Tuning a minibinder against a CdiI immunity protein

This site poses the problem of covering a greasy patch while satisfying the polar groups around it. On the target, a CdiI immunity protein domain-containing protein from Comamonadaceae, valine, isoleucine, leucine and aromatic side chains lie among acids, serines and a histidine. All structures and binding effects here come from computation, and none has been measured.

Target sequence: MRFELIDHLTKVYFGQDADILFGETGAEIMASYRESSTPAELAALRAEIADYLGSHDDVEAAFARDFPRDYIPEDFGTSAKQFLDSVLAAVQ

Starting binder, 68 residues: SLSPEEYRKMMKFIRRIAGQLVEFIKNGDISEETAKRTVKKIKGKIPYPEIAEEFVKIFNELLEELNN

Modelled complex:
């Protein structure tokens, strides 16, 4: 599956009860994600996001269709682009 | 001092959260190590010590059942 890391991130870390399980803010959630990830896994996520952003003319429509989120923290914005950029910043 | 109804609701909630963590382990979504670290963080946020300890106990029982 081409975008399996984005799928995993959104389904688990930004899914149901994410604010209780992993953190109330996107920054806190991503700190939890980093704690559980190797540098190689973080690099793979960065590459996957770059691929996703480069592969879609309408990222907003594609992301909303492919990766719905149950939890949308305010610090990561409401758009797919804002979310993906915030994730990229958190895993550098 | 929790009412009996508040206690029942909190117990139902901690069972749901512990169950979710074990389900994530079962499905390979998070590691056992990540889940145990998460349990410790959640325990520290529960303002009633007896409920916090019961949360950890429920998680450990469900994890034992998964591993058997």
């Amino acid at each position: 599956m081409r975008f399996e890391l984005i799928d995993h991130l959104t389904k688990v870390y930004f899914g149901q009860d994410a604010d209780i399980l992993f953190g109330e803010t996107g920054a806190e959630i991503m700190a939890s994600y980093r704690e559980s990830s190797t540098p190689a896994e973080l690099a793979a996520l960065r590459a996957e996001i770059a691929d996703y952003l480069g592969s879609h003319d309408d990222v907003e429509a594609a992301f909303a269709r492919d990766f719905p989120r149950d939890y949308i923290p305010e610090d990561f914005g409401t758009s797919a682009k804002q979310f993906l950029d915030s994730v990229l910043a958190a895993v550098q | 001092s929790l009412s009996p109804e508040e206690y029942r609701k909190m117990m139902k909630f901690i069972r749901r959260i512990a169950g979710q963590l074990v389900e994530f382990i079962k499905n390979g979504d998070i590691s056992e190590e990540t889940a145990k670290r998460t349990v410790k963080k959640i325990k520290g946020k529960i303002p009633y010590p007896e409920i916090a300890e019961e949360f950890v106990k429920i998680f450990n029982e469900l994890l034992e059942e998964l591993n058997n």

Each step makes several swaps in the parent, meaning the best design so far. Swaps are always in the binder, and both chains happen to have an L21.

Step 1 is L21A/F24L/R37V. Binder L21 packs against target L21, F24 against target V12 and F22, and R37 bonds to target E35 and S36. Once these swaps are made, the binder is predicted to grip far more loosely than the parent. The pose shifts, A21 has no steady partner, and L24 and V37 only graze the target. Smaller side chains probably leave the patch poorly covered.

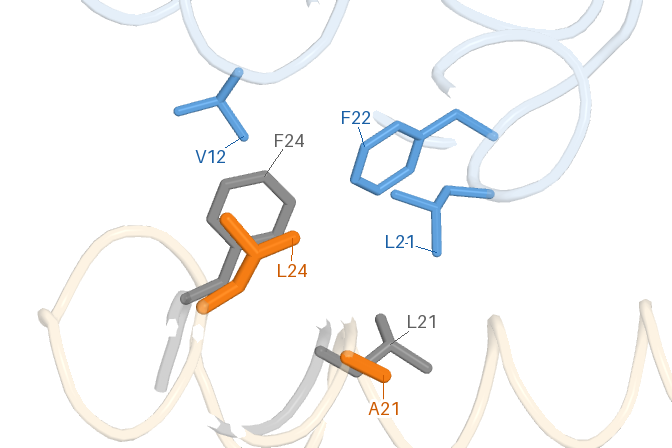
F24L and L21A by target V12, L21 and F22, with old side chains gray, new ones orange and target residues blue. These views use one predicted model apiece and draw its polar contacts as dashes; only those that persist from model to model count as bonds in the text.

Step 2 is T38W/K41R, in the second helix, where T38 rests on target L21 and K41 forms a salt bridge with target E35. Placed in the parent, the pair shifts predicted binding very unfavorably. No reliable pose emerges. Tryptophan may be too bulky here, though the arginine could also be responsible.

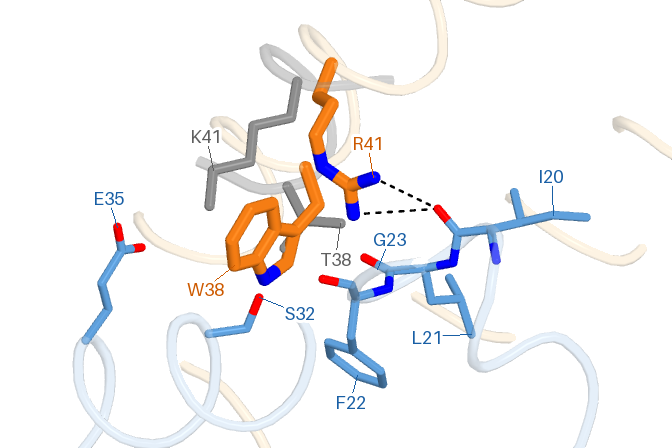
T38W and K41R near target L21, F22 and E35.

Step 3 is F13I/F24E/R37K. F13 lies against target I20, F24 covers target V12 and F22, and R37 reaches target E35 and S36. Compared with the parent, this is predicted to reduce affinity greatly. The binder docks differently, with I13 on target D17 and I20, E24 at target H8 and K11, and K37 paired with target E41. A carboxylate is plausibly a poor cover for the hydrophobic surface under F24.

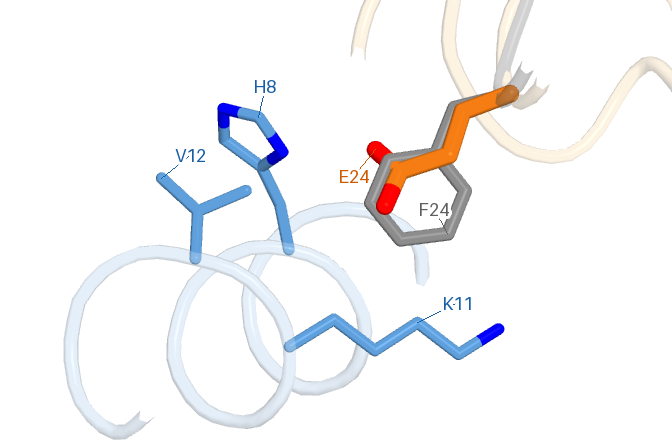
F24E with target H8, K11 and V12, the old binder overlaid on the new pose.

Step 4 is F13Y/R16Q/I17E, all in the first helix. F13 and I17 touch target I20, I17 also touches target D17, and R16 pairs with that aspartate. The modelled interface is likely far worse than the parent's, and the binder cannot be placed with confidence. Removing a positive charge and adding a negative one beside an aspartate suggests repulsion.

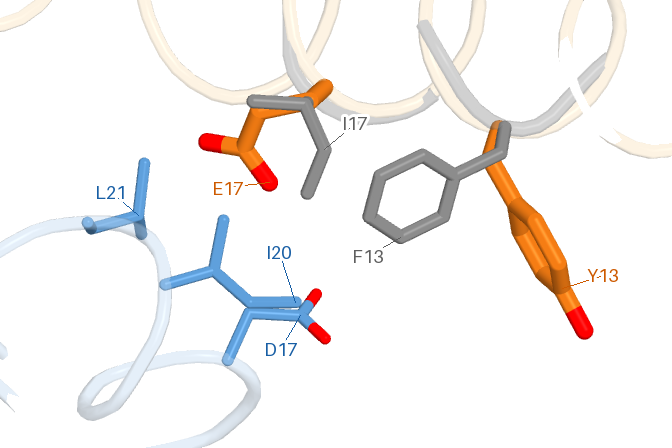
I17E and F13Y by target D17, I20 and L21, the variant overlaid on the earlier pose.

Step 5 is F13Y/L21V/I30T. F13 and L21 contact target I20 and L21, while I30, in a loop, brushes target V12, Y13 and F22. With these swaps, the expected grip is much looser, and no dependable pose is found. Each swap shrinks a nonpolar side chain or adds a hydroxyl, which may erode the hydrophobic face.

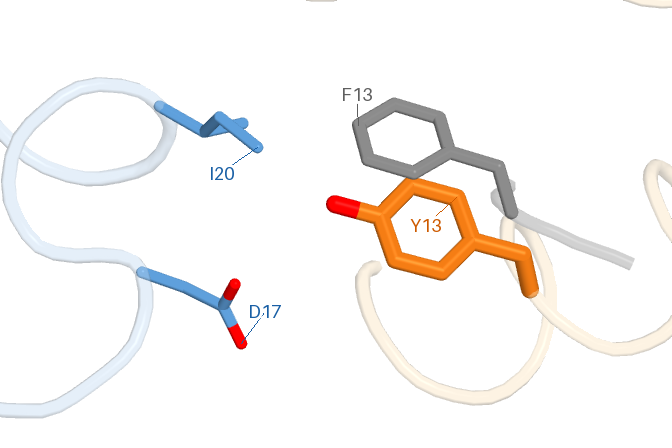
F13Y beside target D17 and I20.

Step 6 is R16M/F24H/I30L, changing the partner of target D17, the ring on target V12 and F22, and the loop residue skimming that patch. In the parent, these move computed binding sharply in the wrong direction, and placement is again uncertain. Methionine cannot form a salt bridge and histidine is more polar than phenylalanine, so either could contribute.

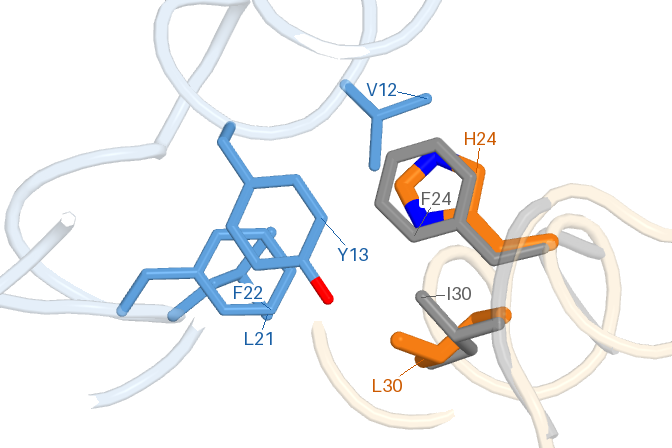
F24H and I30L near target V12, Y13, L21 and F22, the variant overlaid on the earlier pose.

Step 7 is T34D/R37Q/K41R. T34 and R37 hydrogen bond to target S36, and R37 and K41 pair with target E35. Predicted affinity falls far below the parent's. In a shifted pose, D34 hardly reaches target S36, Q37 has no steady contact, and R41 bonds to the backbone of target L21. Losing both bridges to E35 while adding an acid nearby is a likely cause.

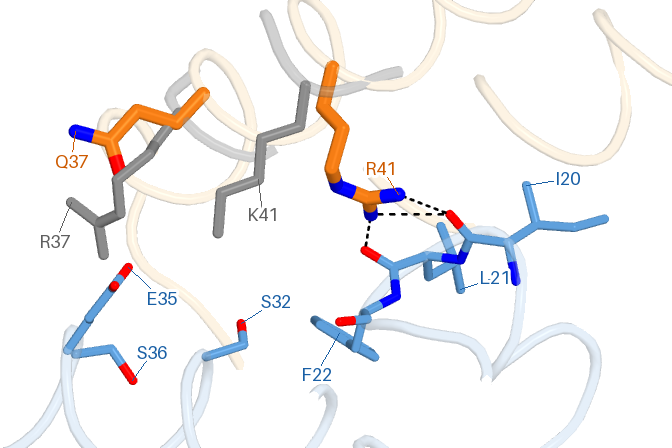
K41R and R37Q around target L21, E35 and S36.

Step 8 is Q20R/D29E. Q20, in the first helix, only grazes target L21. D29, in the loop, touches target V12 and hydrogen bonds through its backbone to target H8. The modelled interface is likely better than the parent's. R20 forms a salt bridge with target D17, lies along target Q16 and bonds to its backbone. E29 keeps the old contacts, packs against target H8 and pairs with target K11. Longer charged side chains appear to reach complementary partners, though neither swap is tested alone. This becomes the parent.

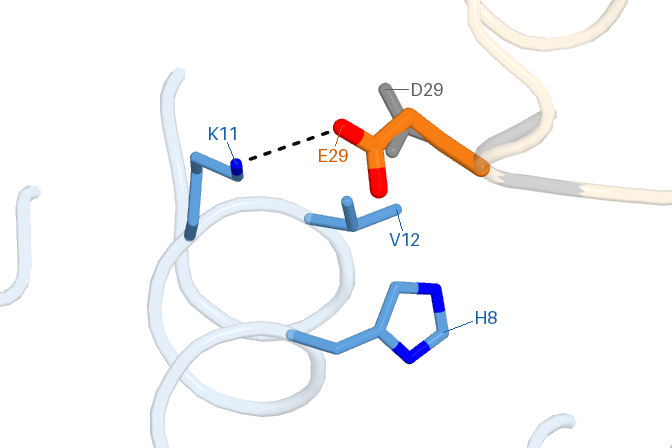
D29E with target H8, K11 and V12.

Step 9 is R16S/E29Q/R37M, at residues that pair with target D17, K11 and E35 respectively. Once they are swapped, the binder is predicted to hold more loosely than the parent. Q29 keeps its other contacts, but all of those salt bridges disappear, with S16 disengaged and M37 scarcely touching. The lost charge pairing probably matters, although the pairs need not matter equally.

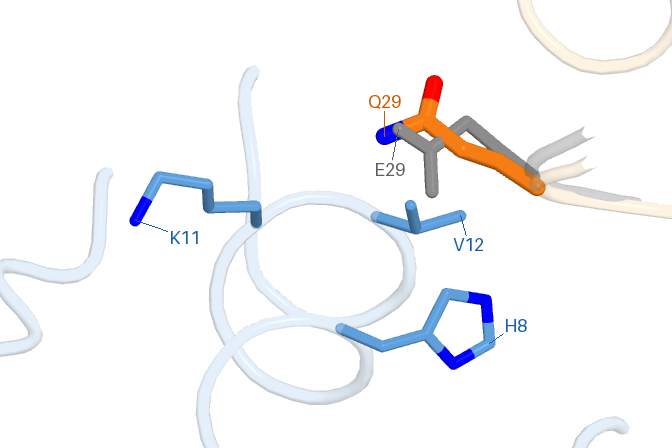
E29Q with target H8, K11 and V12.

Step 10 is L21I/E29Q/I42W. Binder L21 and I42, the latter in the second helix, both meet target L21, and E29 contacts target H8, K11 and V12. Placed in the parent, the set shifts predicted binding very unfavorably. I21 still touches target L21, as F24 now does, and W42 packs on target I20 and bonds to its backbone. Q29 loses the salt bridge and its packing on target H8. The contacts alone do not explain so large a drop.

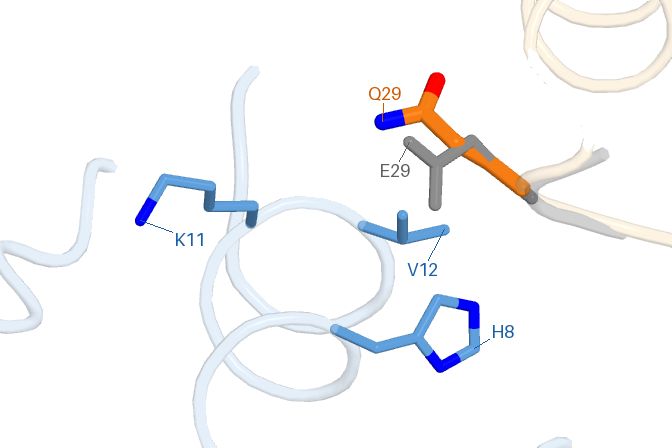
E29Q beside target H8, K11 and V12.

Step 11 is Y7R/R37T/T38Q. Y7 has no steady target contact, R37 bonds to target E35 and S36, and T38 rests on target L21. Compared with the parent, this is predicted to enhance affinity. Q38 hydrogen bonds to the backbone of target L21 and packs against target F22, while R7 stays unengaged and T37 merely brushes target E35. The E29 bridge to target K11 and the T34 hydrogen bond to target S36 also lapse. Glutamine, with a slim stem and a polar tip, may gain enough to outweigh these losses, but it is not isolated. All three swaps carry forward into the new parent.

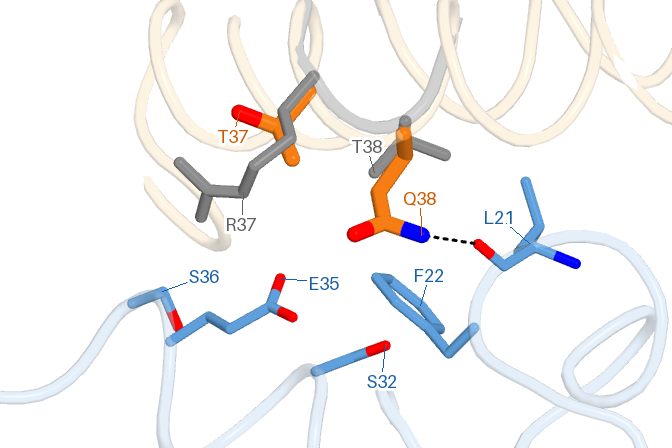
T38Q and R37T near target L21, F22, E35 and S36.

Step 12 is R20I/T37N. R20 engages target Q16 and D17, while T37 has only glancing contact with target E35. The computed interface is likely far worse than the parent's. The binder adopts another pose, with I20 against target K11 and N37 lacking a steady partner. Isoleucine can make none of arginine's polar bonds, which may have held the orientation.

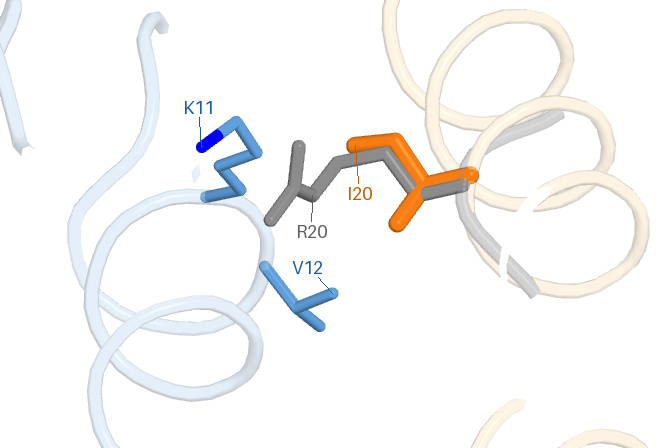
R20I with target K11 and V12, the old binder overlaid on the new pose.

Step 13 is I25V/E54Q, in the first and third helices, neither in steady contact with the target. With these swaps, the predicted grip is about as tight as the parent's. The new residues also stay off the interface, which probably explains it. The parent is kept.

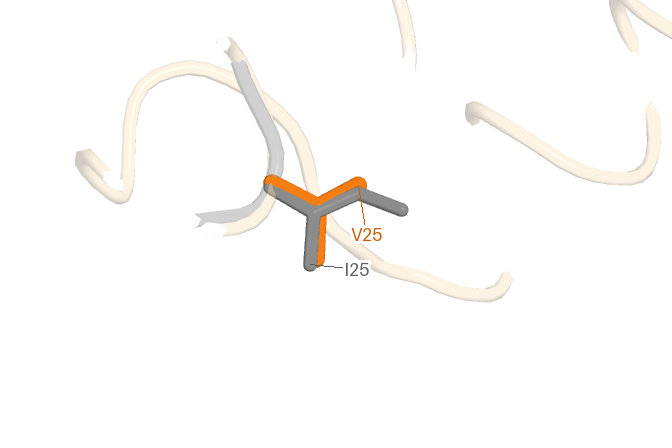
I25V, with no target residue close enough to draw.

Step 14 is R20Y/F24L/I42L. R20 holds target Q16 and D17, F24 covers target V12 and F22, and I42 now only skims target I20 and L21. In the parent, these shift computed binding unfavorably. In a different pose, Y20 contacts target D7, H8, K11 and V12, L42 takes over target V12 and F22, and L24 grazes target D7. The new contacts apparently fail to replace the original arrangement.

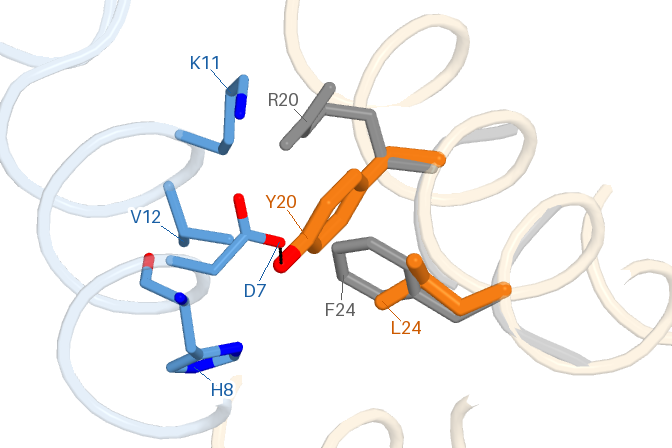
R20Y and F24L with target D7, H8, K11 and V12, the old binder overlaid on the new pose.

Step 15 is I25V/E32L/E53K, one swap in each helix, at positions without steady target contacts. Compared with the parent, this is predicted to roughly preserve affinity. The new side chains remain unengaged. The bridge from E29 to target K11 returns without clear benefit, suggesting it counts for little. The parent stays.

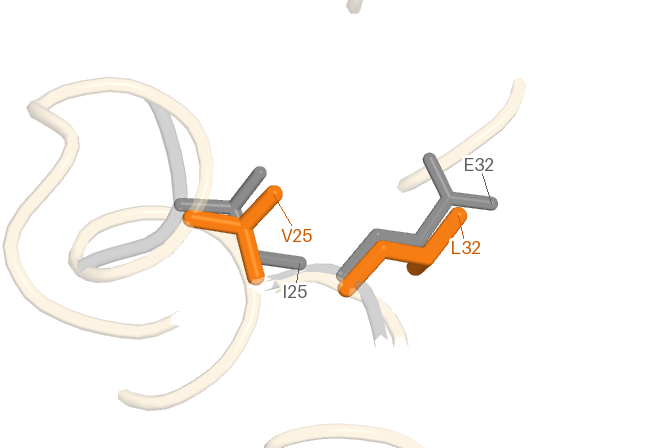
I25V and E32L, with no target residue near enough to show.

Step 16 is R16N/T34Y. R16 pairs with target D17, and T34 sits against target S36. The modelled interface is likely much worse than the parent's. N16 keeps a hydrogen bond to target D17, and Y34 packs on target F22 and S36 and bonds to the backbone of target S32. F24 gains contact with target L21, but Q38 loses target F22. The lost salt bridge, or tyrosine crowding out glutamine, could be the cost.

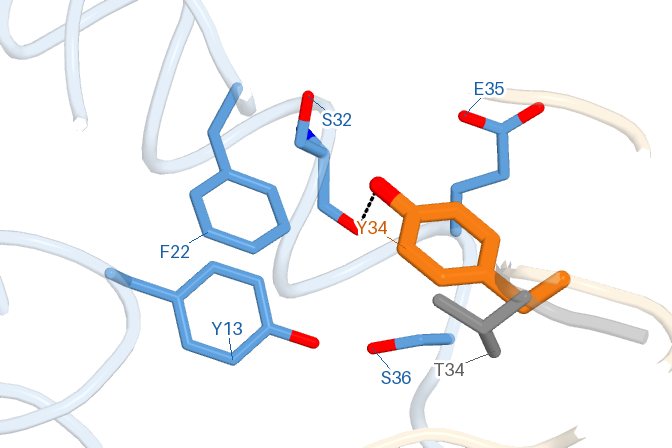
T34Y among target Y13, F22, S32, E35 and S36.

Step 17 is L21K/F24Y, at the residues covering target L21, V12 and F22. Once these are made, the expected grip is far looser than the parent's, with no trustworthy pose. Burying a charge and a hydroxyl against nonpolar side chains would probably be expensive.

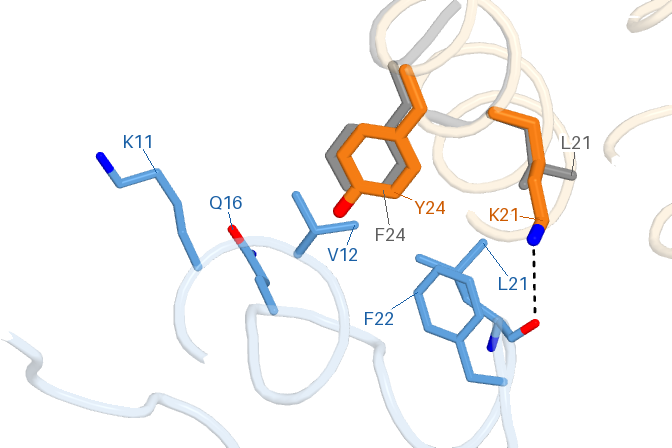
F24Y and L21K near target V12, L21 and F22.

Step 18 is I25V/K26H/N67L, at positions in the first and third helices with no steady target contact. Placed in the parent, they leave predicted binding about where it was. None gains a contact, and R20 stops packing against target Q16 at no evident cost. The parent is unchanged.

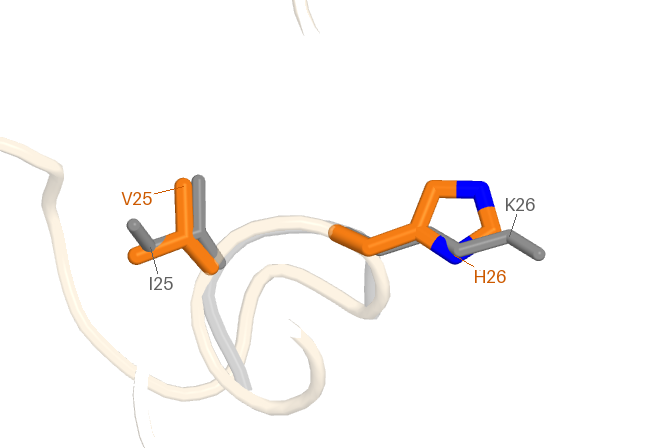
I25V and K26H, with no target residue within drawing range.

Step 19 is R20E/L21F. R20 bonds to target Q16 and D17, and binder L21 meets target L21. Compared with the parent, this is predicted to reduce affinity greatly. The binder docks differently, leaving E20 just touching target K11 and F21 against target H8. Glutamate would likely repel target D17, and the ring may not fit the leucine's space.

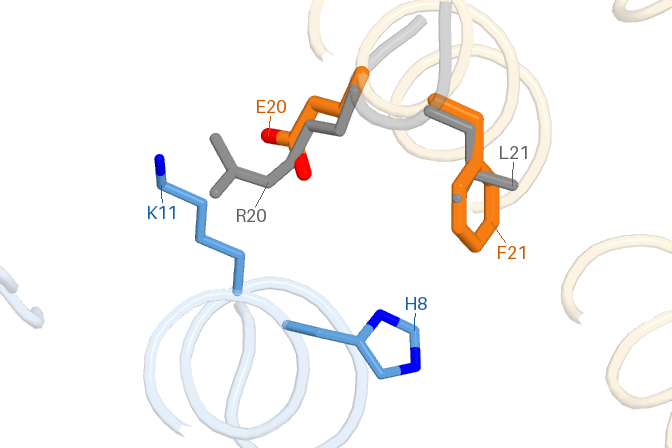
R20E and L21F with target H8 and K11, the old binder overlaid on the new pose.

The best design is the one from step 11, carrying Y7R/Q20R/D29E/R37T/T38Q. It is predicted to bind far better than the start, with a confidently modelled interface.

Final binder: SLSPEERRKMMKFIRRIAGRLVEFIKNGEISEETAKTQVKKIKGKIPYPEIAEEFVKIFNELLEELNN

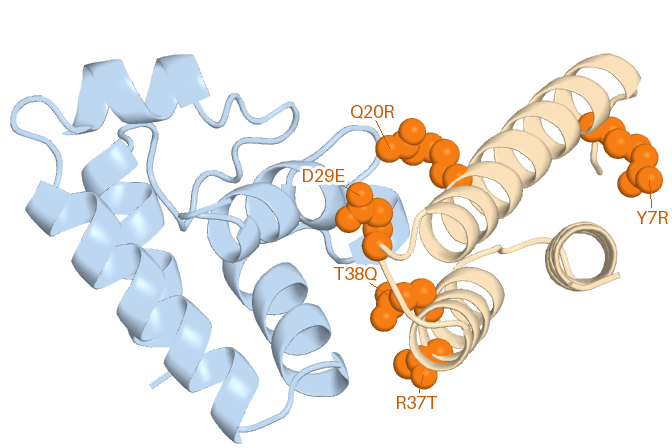
The final complex, with the target pale blue, the binder pale orange and side chains that differ from the start as orange spheres.

For this target, the predictions favor a hydrophobic center, with binder F13 and I17 on target I20, L21 on target L21, and F24 on target V12 and F22. Around it they favor arginines at binder positions 16 and 20 facing target D17, and lysines at 41 and 45 facing target E35 and E28, though K45 is never varied. They also favor E29 against target H8 and V12, a small residue at 34 beside target S36, and Q38 reaching the backbone of target L21. R37 appears dispensable when Q38 is present, and binder positions 25, 26, 32, 53, 54 and 67 tolerate the swaps tried.

The predictions disfavor smaller or more polar residues in the center, neutral or acidic replacements for the arginines facing target D17, and large aromatics at binder positions 34, 38 and 42. Since every swap comes with others, these preferences are inferred from combinations.